Biochemist: The target is a DUF6894 domain-containing protein from Bradyrhizobium: MPRYFFHISDSSSLDDAGTELPDIAAARAEAVQMSGQIIKQGSMGNLWKDIPWEMKVTDGPLPHGRTLFVLRFTALQSEPPS

The starting nanobody, numbered sequentially along its chain, is: QVQLVESGGGLVQPRGSLRLSCAASGFTSEILRVSWYRQAPGKEREMVSTIGWATGSTNYSDSVKGRFTISRDNAKNTVYLHMNSLKPEDTAVYYCNAFTFGGNPWGQGTQVTVSS

Predicted complex (target, then binder):
Amino acid sequence: MPRYFFHISDSSSLDDAGTELPDIAAARAEAVQMSGQIIKQGSMGNLWKDIPWEMKVTDGPLPHGRTLFVLRFTALQSEPPS
Amino acid sequence: QVQLVESGGGLVQPRGSLRLSCAASGFTSEILRVSWYRQAPGKEREMVSTIGWATGSTNYSDSVKGRFTISRDNAKNTVYLHMNSLKPEDTAVYYCNAFTFGGNPWGQGTQVTVSS
């Protein structure tokens, strides 16, 4: 069963353990689930108070793993009229 | 910050059993997964088992499959490693590690010694 590694753009949050999942569709679903948990909690992943971040998913631990896909999260607020 | 404290290590006979605990404190809502690692003298630290904090999904290294079980008590913010059928080659310092949005903190480790 393939193993997928879910890294958060802050370099201090690299995934060395990984998760066994049946395929890349399952890896995409897991990445969405984890990212949603981070955004929902709001304390560290609050897009209105924190910088933009991304989740990079690889097929091995860095630096040796190849990037399979990236989820990027940002919030943009329109400037109010003057 | 998340802080982790391991406990439950000790001296045990071959084929014996032991339960390790990893108590998490601080910003525990930021935890995404908890893993157990071990490091034997003169060897590199290796992953033993992993559990998803919210999902409960588990993974095991081949060397411990069928013998070790990882679990979580949500009410106590504690992850357990139930070790059965212990062998001398399981002798190591066992560390827990949290994967969080803001970092990957480690515990101090707990010694497990399996000797006849």

Structural biologist: All structures and outcomes here are predicted rather than measured, and real binding may differ.

Biochemist: The first design has glutamate in place of Leu32, which lies against target Met34, Gln37 and Ile38, and glycine in place of Ala54, which grazes target Gln37. How does binding fare?

Structural biologist: It is predicted to be greatly impaired, with no reliable pose. Putting a charge on a largely hydrophobic patch is a plausible cause, though the glycine may contribute.

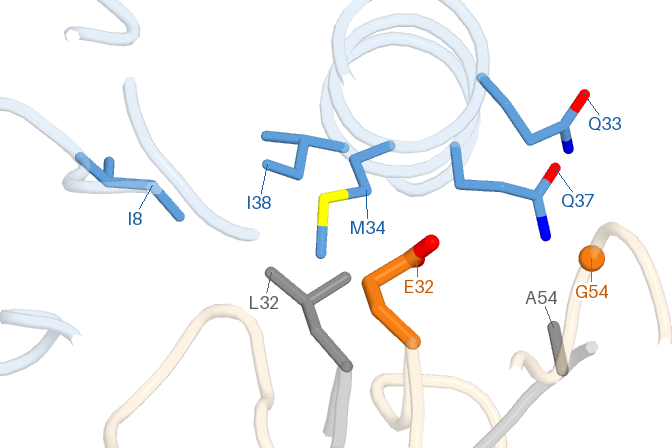
Glutamate in place of Leu32 and glycine in place of Ala54, with old side chains gray, new ones orange, and target residues, including Met34, Gln37 and Ile38, blue. These views use one predicted model apiece and draw its polar contacts as dashes; only those that persist from model to model count as bonds in the text.

Biochemist: Binder Asn104 touches target Ser13 and hydrogen-bonds to the backbone of target Leu14. Does tyrosine in its place weaken binding?

Structural biologist: Yes, predicted binding is far weaker. No convincing complex emerges, perhaps because the ring cannot reproduce the small amide's backbone bond.

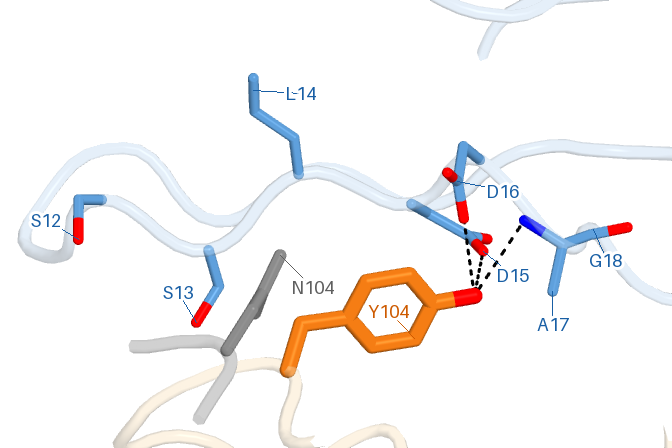
Tyrosine in place of Asn104, near target Ser13, Leu14 and Asp15.

Biochemist: Binder Arg33 forms a salt bridge with target Asp15 and hydrogen-bonds to target Thr19 and the Gly18 backbone. Would lysine in its place help or hurt?

Structural biologist: It is expected to help, and this design becomes the incumbent. Lysine keeps those interactions. Binder Tyr37 gains a hydrogen bond to target Asp16 and binder Met47 meets target Ala17, while binder Asn59 loses its bond to target Glu20. The shorter cation may let this loop settle against the framework.

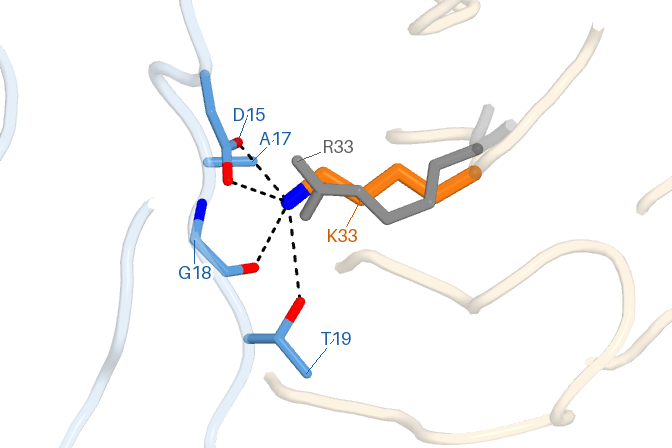
Lysine in place of Arg33, near target Asp15, Gly18 and Thr19.

Biochemist: Next come serine in place of binder Glu30, which hydrogen-bonds to target Ser43 and touches Met44, and valine in place of Ala54, which brushes target Gln33 and Gln37. What happens to binding?

Structural biologist: It is essentially unchanged in the prediction, so the incumbent stays. Ser30 only grazes target Gln41, while Val54 rests on target Gln37. A loss and a gain may cancel.

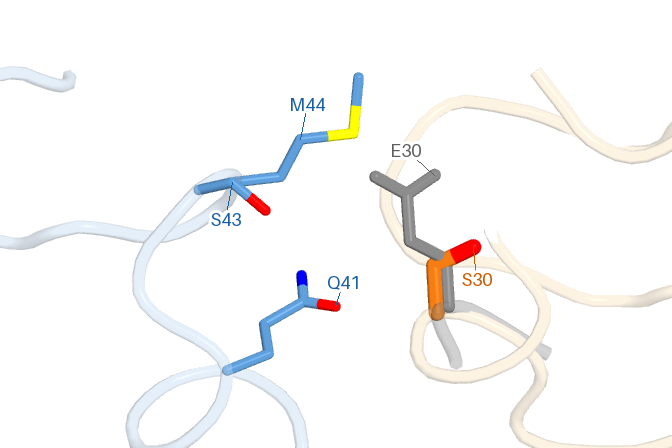
Serine in place of binder Glu30, near target Gln41, Ser43 and Met44.

Biochemist: Binder Phe101 sits among target Ile8, Asp10, Ile38, Met44, Gly45 and Trp53, its backbone bonding to target Ser11 and Ser13. Does isoleucine in its place make a weaker binder?

Structural biologist: Yes, weaker as modelled. Of those partners, isoleucine keeps only Ser13, Ile38 and Met44. Probably too little compensates for the ring's lost packing.

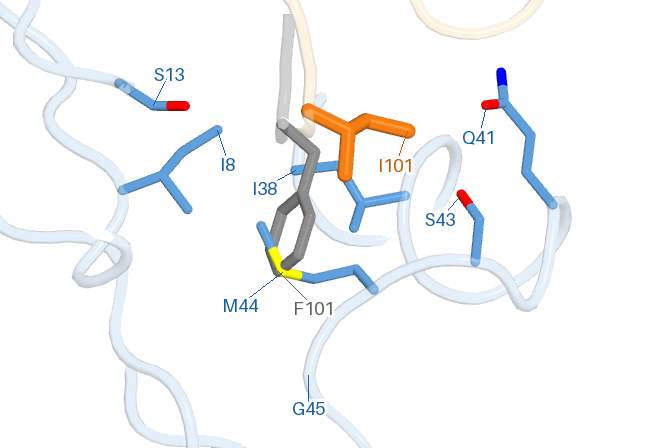
Isoleucine in place of Phe101, near target Ile8, Ile38 and Met44.

Biochemist: Would tryptophan in place of that same Phe101 help or hurt, together with methionine in place of Thr50, which contacts target Ala17?

Structural biologist: Neither, really, by the prediction, so neither mutation is kept. Trp101 retains much of the hydrophobic packing and bonds to the backbone of target Met44, while Met50 adds target Thr19. The extra bulk seems tolerated without benefit.

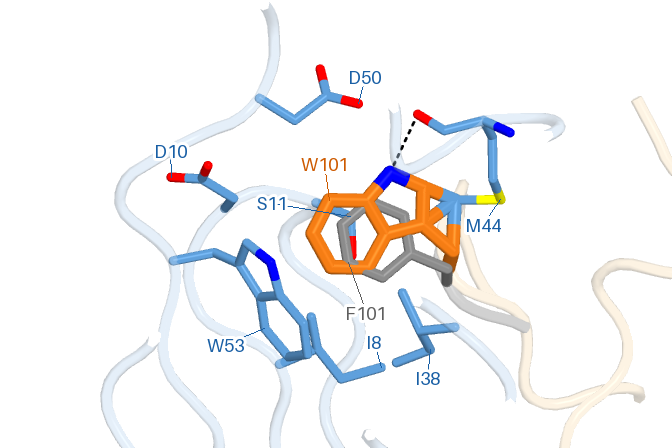
Tryptophan in place of Phe101, near target Ile8, Met44 and Trp53.

Biochemist: Now tryptophan in place of Phe101 comes with isoleucine in place of Ser29, whose backbone bonds to target Gln41, and tryptophan in place of Asn59, which touches target Glu20. How would you characterise binding?

Structural biologist: Severely impaired in the model, with no dependable pose. Since Trp101 is tolerated in the previous design, I suspect position 29 or 59.

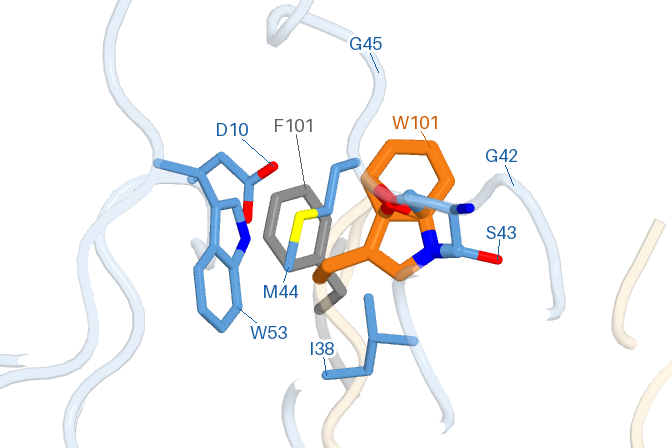
Tryptophan in place of Phe101, near target Ile38, Met44 and Trp53.

Biochemist: Take histidine in place of binder Glu30, valine in place of Leu32 and tyrosine in place of Thr100. The originals respectively meet target Ser43 and Met44, the helix around Met34, and Ser13. Is binding weaker?

Structural biologist: Yes, computed binding is much weaker, and the pose is uncertain. Both designs that replace Leu32 fare badly, hinting that its fit matters, though neither isolates it.

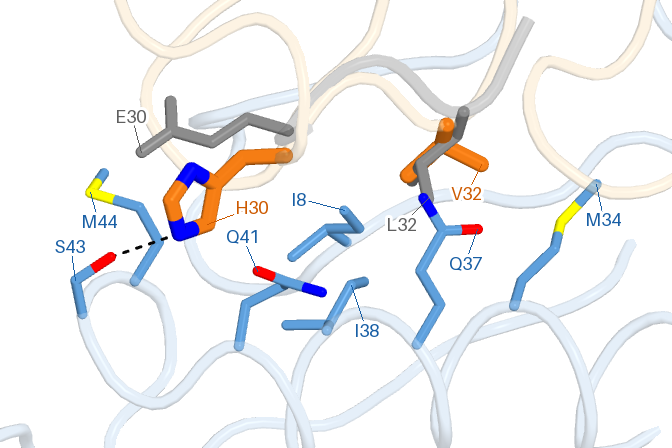
Valine in place of Leu32 and histidine in place of binder Glu30, near target Met34, Ile38 and Ser43.

Biochemist: In CDR2, Gly52 has no stable contact and Ser57 only skims target Thr19. Would serine in place of Gly52 and isoleucine in place of Ser57 help or hurt?

Structural biologist: They are predicted to help, and both carry forward. Ser52 and binder Thr55 now hydrogen-bond to target Glu30, Ile57 lies against target Leu21, and binder Asn59 regains its bond to the backbone of target Glu20. Hydroxyls suit a carboxylate and isoleucine suits a leucine, so either mutation could be responsible.

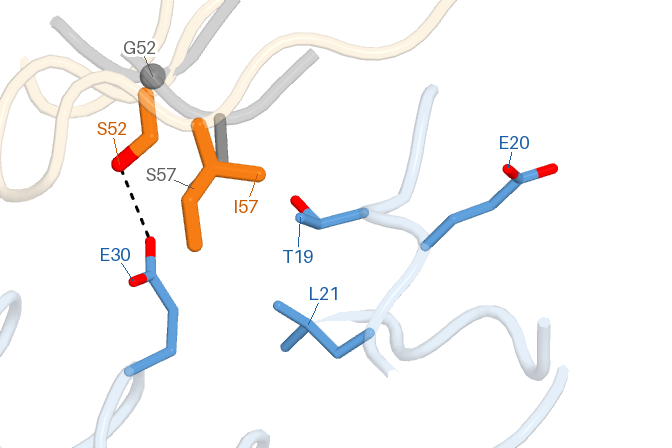
Isoleucine in place of Ser57 and serine in place of Gly52, near target Leu21 and Glu30.

Biochemist: Next are valine in place of Ala54, now against target Gln33; alanine in place of Phe101, in its hydrophobic site; and phenylalanine in place of Gly102, which grazes target Ser13 and Met44. What is the outcome?

Structural biologist: Improved predicted binding, making this the incumbent. Val54 spans target Gln33, Met34 and Gln37, Ala101 keeps only target Ile38, and Phe102 meets target Ser43. The new packing may offset the missing ring at 101, but the contacts don't fully explain the gain.

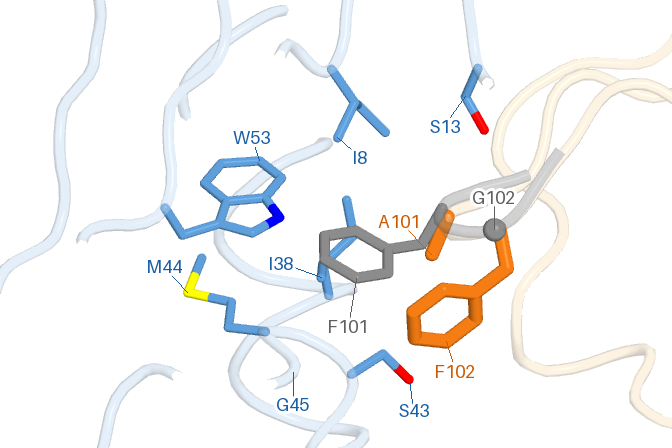
Alanine in place of Phe101 and phenylalanine in place of Gly102, near target Ile38, Ser43 and Met44.

Biochemist: Consider aspartate in place of Ser29, which touches target Gln41; serine in place of Thr55, against target Glu30 and Gln33; and serine in place of Ala101, against target Ile38. Do they weaken binding?

Structural biologist: No, modelled binding is about the same, and the incumbent stands. Asp29 still touches Gln41, Ser55 still bonds to target Glu30, and Ser101 trades its packing for a backbone bond to target Ser11. The exchanges seem to balance.

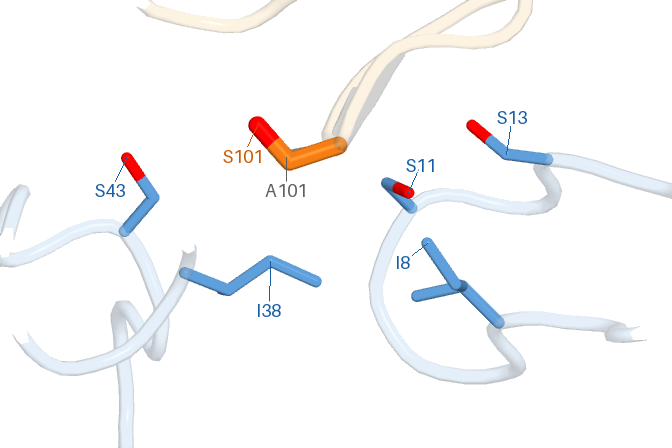
Serine in place of Ala101, near target Ser11 and Ile38.

Biochemist: Would asparagine in place of Lys33, leucine in place of Val54 and tyrosine in place of Asn59 help or hurt? The originals respectively hold the target's Asp15 loop, its helix, and its Thr19 and Glu20.

Structural biologist: Hurt, badly, according to the prediction, which yields no trustworthy pose. Asparagine cannot form the salt bridge, and the larger residues may also crowd the interface.

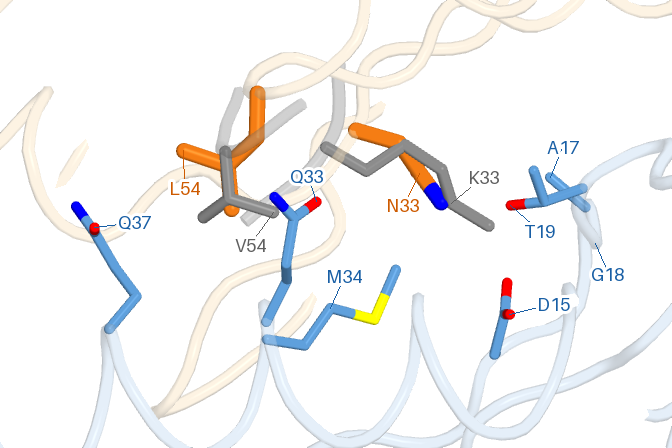
Leucine in place of Val54 and asparagine in place of Lys33, near target Asp15, Thr19 and Gln37.

Biochemist: Binder Thr58 makes no lasting target contact. How does binding respond to isoleucine in its place?

Structural biologist: It is expected to stay about level, so the mutation is dropped. Ile58 doesn't engage the target either, which probably explains it, although binder Ser29 and Leu32 lose some packing.

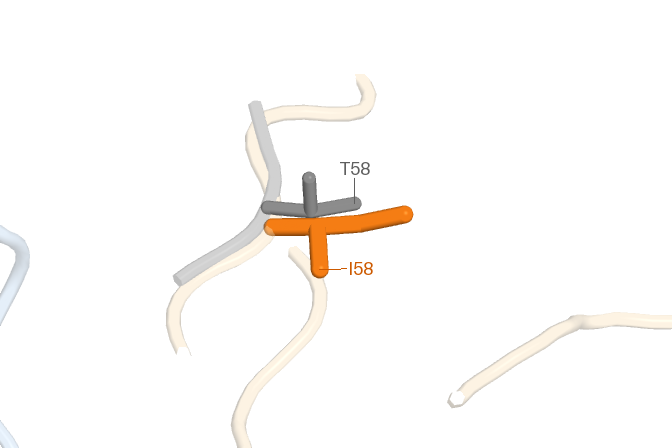
Isoleucine in place of Thr58, with no target residue close enough to draw.

Biochemist: Isoleucine in place of Thr58 returns with serine in place of binder Trp53, which also lacks a stable contact, and serine in place of Thr55, which bonds to target Glu30. Is this a weaker binder?

Structural biologist: No, a stronger one in the prediction, and the new incumbent. Ser55 keeps that bond, Ser53 and Ile58 make no steady contact, and binder Ser29 swaps target Gln41 for a backbone bond to Gln37. Only Ser53 is absent from earlier, neutral designs, but it isn't isolated, and the contacts offer no clear explanation.

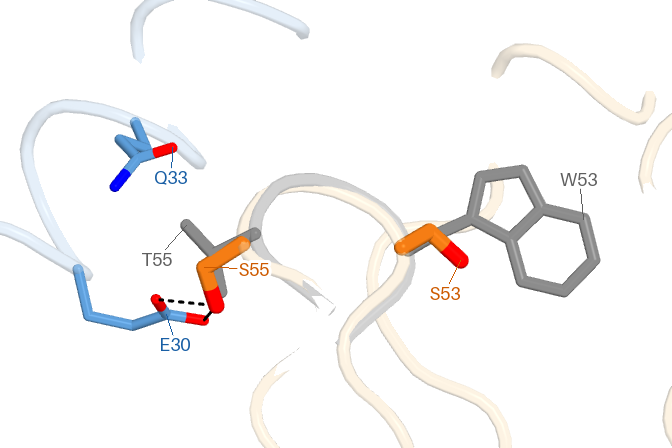
Serines in place of binder Thr55 and Trp53, near target Glu30 and Gln33.

Biochemist: Would threonine in place of Lys33, the partner of target Asp15, help or hurt alongside lysine in place of Phe99, which covers target Ile8, Ser13, Leu14 and Asp15?

Structural biologist: The pair is predicted to hurt greatly. Thr33 merely brushes target Met34, and binder Tyr37 loses target Asp16. Lys99 hydrogen-bonds to target Ser13 and the Phe6 backbone, which apparently cannot replace a salt bridge and aromatic packing.

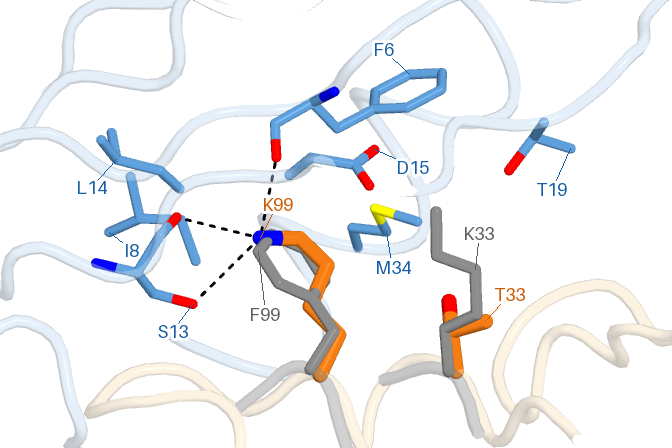
Lysine in place of Phe99 and threonine in place of Lys33, near target Phe6, Ser13 and Asp15.

Biochemist: Characterise binding with aspartate in place of Ser29, whose backbone bonds to target Gln37, and serine in place of Ala101, which touches target Ile38.

Structural biologist: Roughly unchanged as computed, so the incumbent remains. Both contacts persist, presumably because one uses the backbone and serine is nearly as small as alanine.

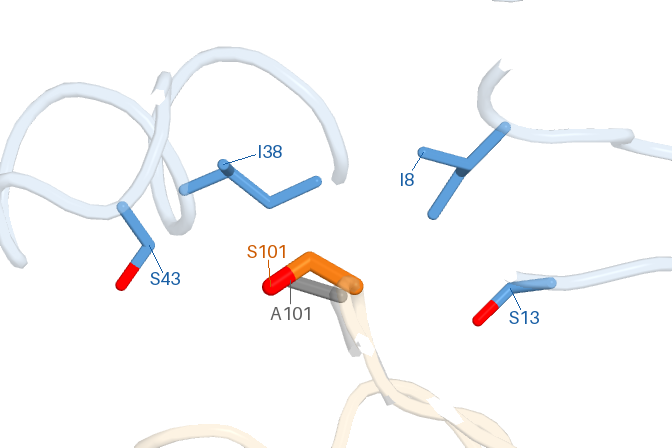
Serine in place of Ala101, near target Ile8 and Ile38.

Biochemist: Serine in place of Ala101 now joins glycine in place of Ser55, which bonds to target Glu30, and phenylalanine in place of Ile57, which rests on target Leu21. Is binding weaker?

Structural biologist: Yes, it is predicted to be weaker. Ser101 keeps target Ile38 and Phe57 spreads over target Thr19, Leu21 and Glu30, but binder positions 52 and 55 both lose their bonds to that glutamate. A ring is probably a poor substitute for hydroxyls beside a carboxylate.

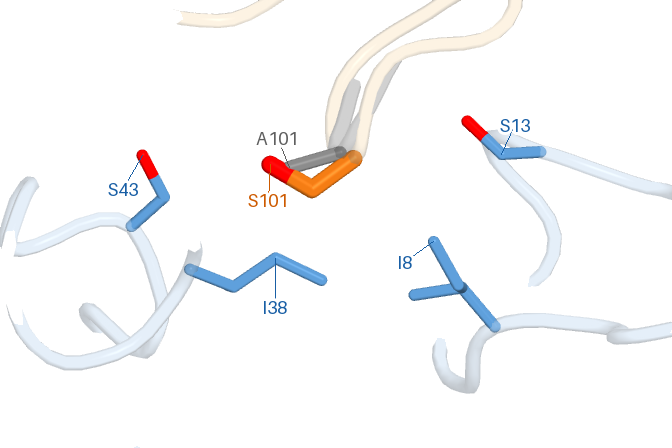
Serine in place of Ala101, near target Ser13 and Ile38.

Biochemist: Which design is best overall?

Structural biologist: The incumbent, with Lys33, Ser52, Ser53, Val54, Ser55, Ile57, Ile58, Ala101 and Phe102. It has a confidently modelled interface and is predicted to bind far better than the start: QVQLVESGGGLVQPRGSLRLSCAASGFTSEILKVSWYRQAPGKEREMVSTISSVSGIINYSDSVKGRFTISRDNAKNTVYLHMNSLKPEDTAVYYCNAFTAFGNPWGQGTQVTVSS

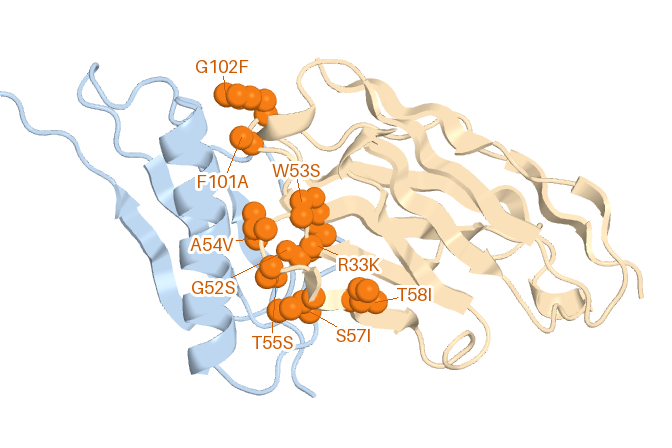
The final complex, with the target pale blue, the binder pale orange and side chains that differ from the start as orange spheres.

Biochemist: So what does this target want from a binder?

Structural biologist: The predictions favor a positive charge at binder position 33, lysine over arginine, facing target Asp15. Along the same target loop, they retain binder Tyr37 and Phe99, the amides Asn59 and Asn104, and CDR3 backbone bonds to target Ser13. They favor aliphatic side chains at 32 and 54 against the target helix and at 57 against target Leu21, with small hydroxyls at 52 and 55 for target Glu30. Position 101 suits an aromatic ring, or a small residue when Val54 and Phe102 accompany it.

They disfavor tyrosine at 104 and isoleucine alone at 101. Less certainly, since these mutations come in groups, they argue against neutralising 33, replacing Leu32, putting rings at 59 or lysine at 99, and giving up the hydrogen bonds to target Glu30.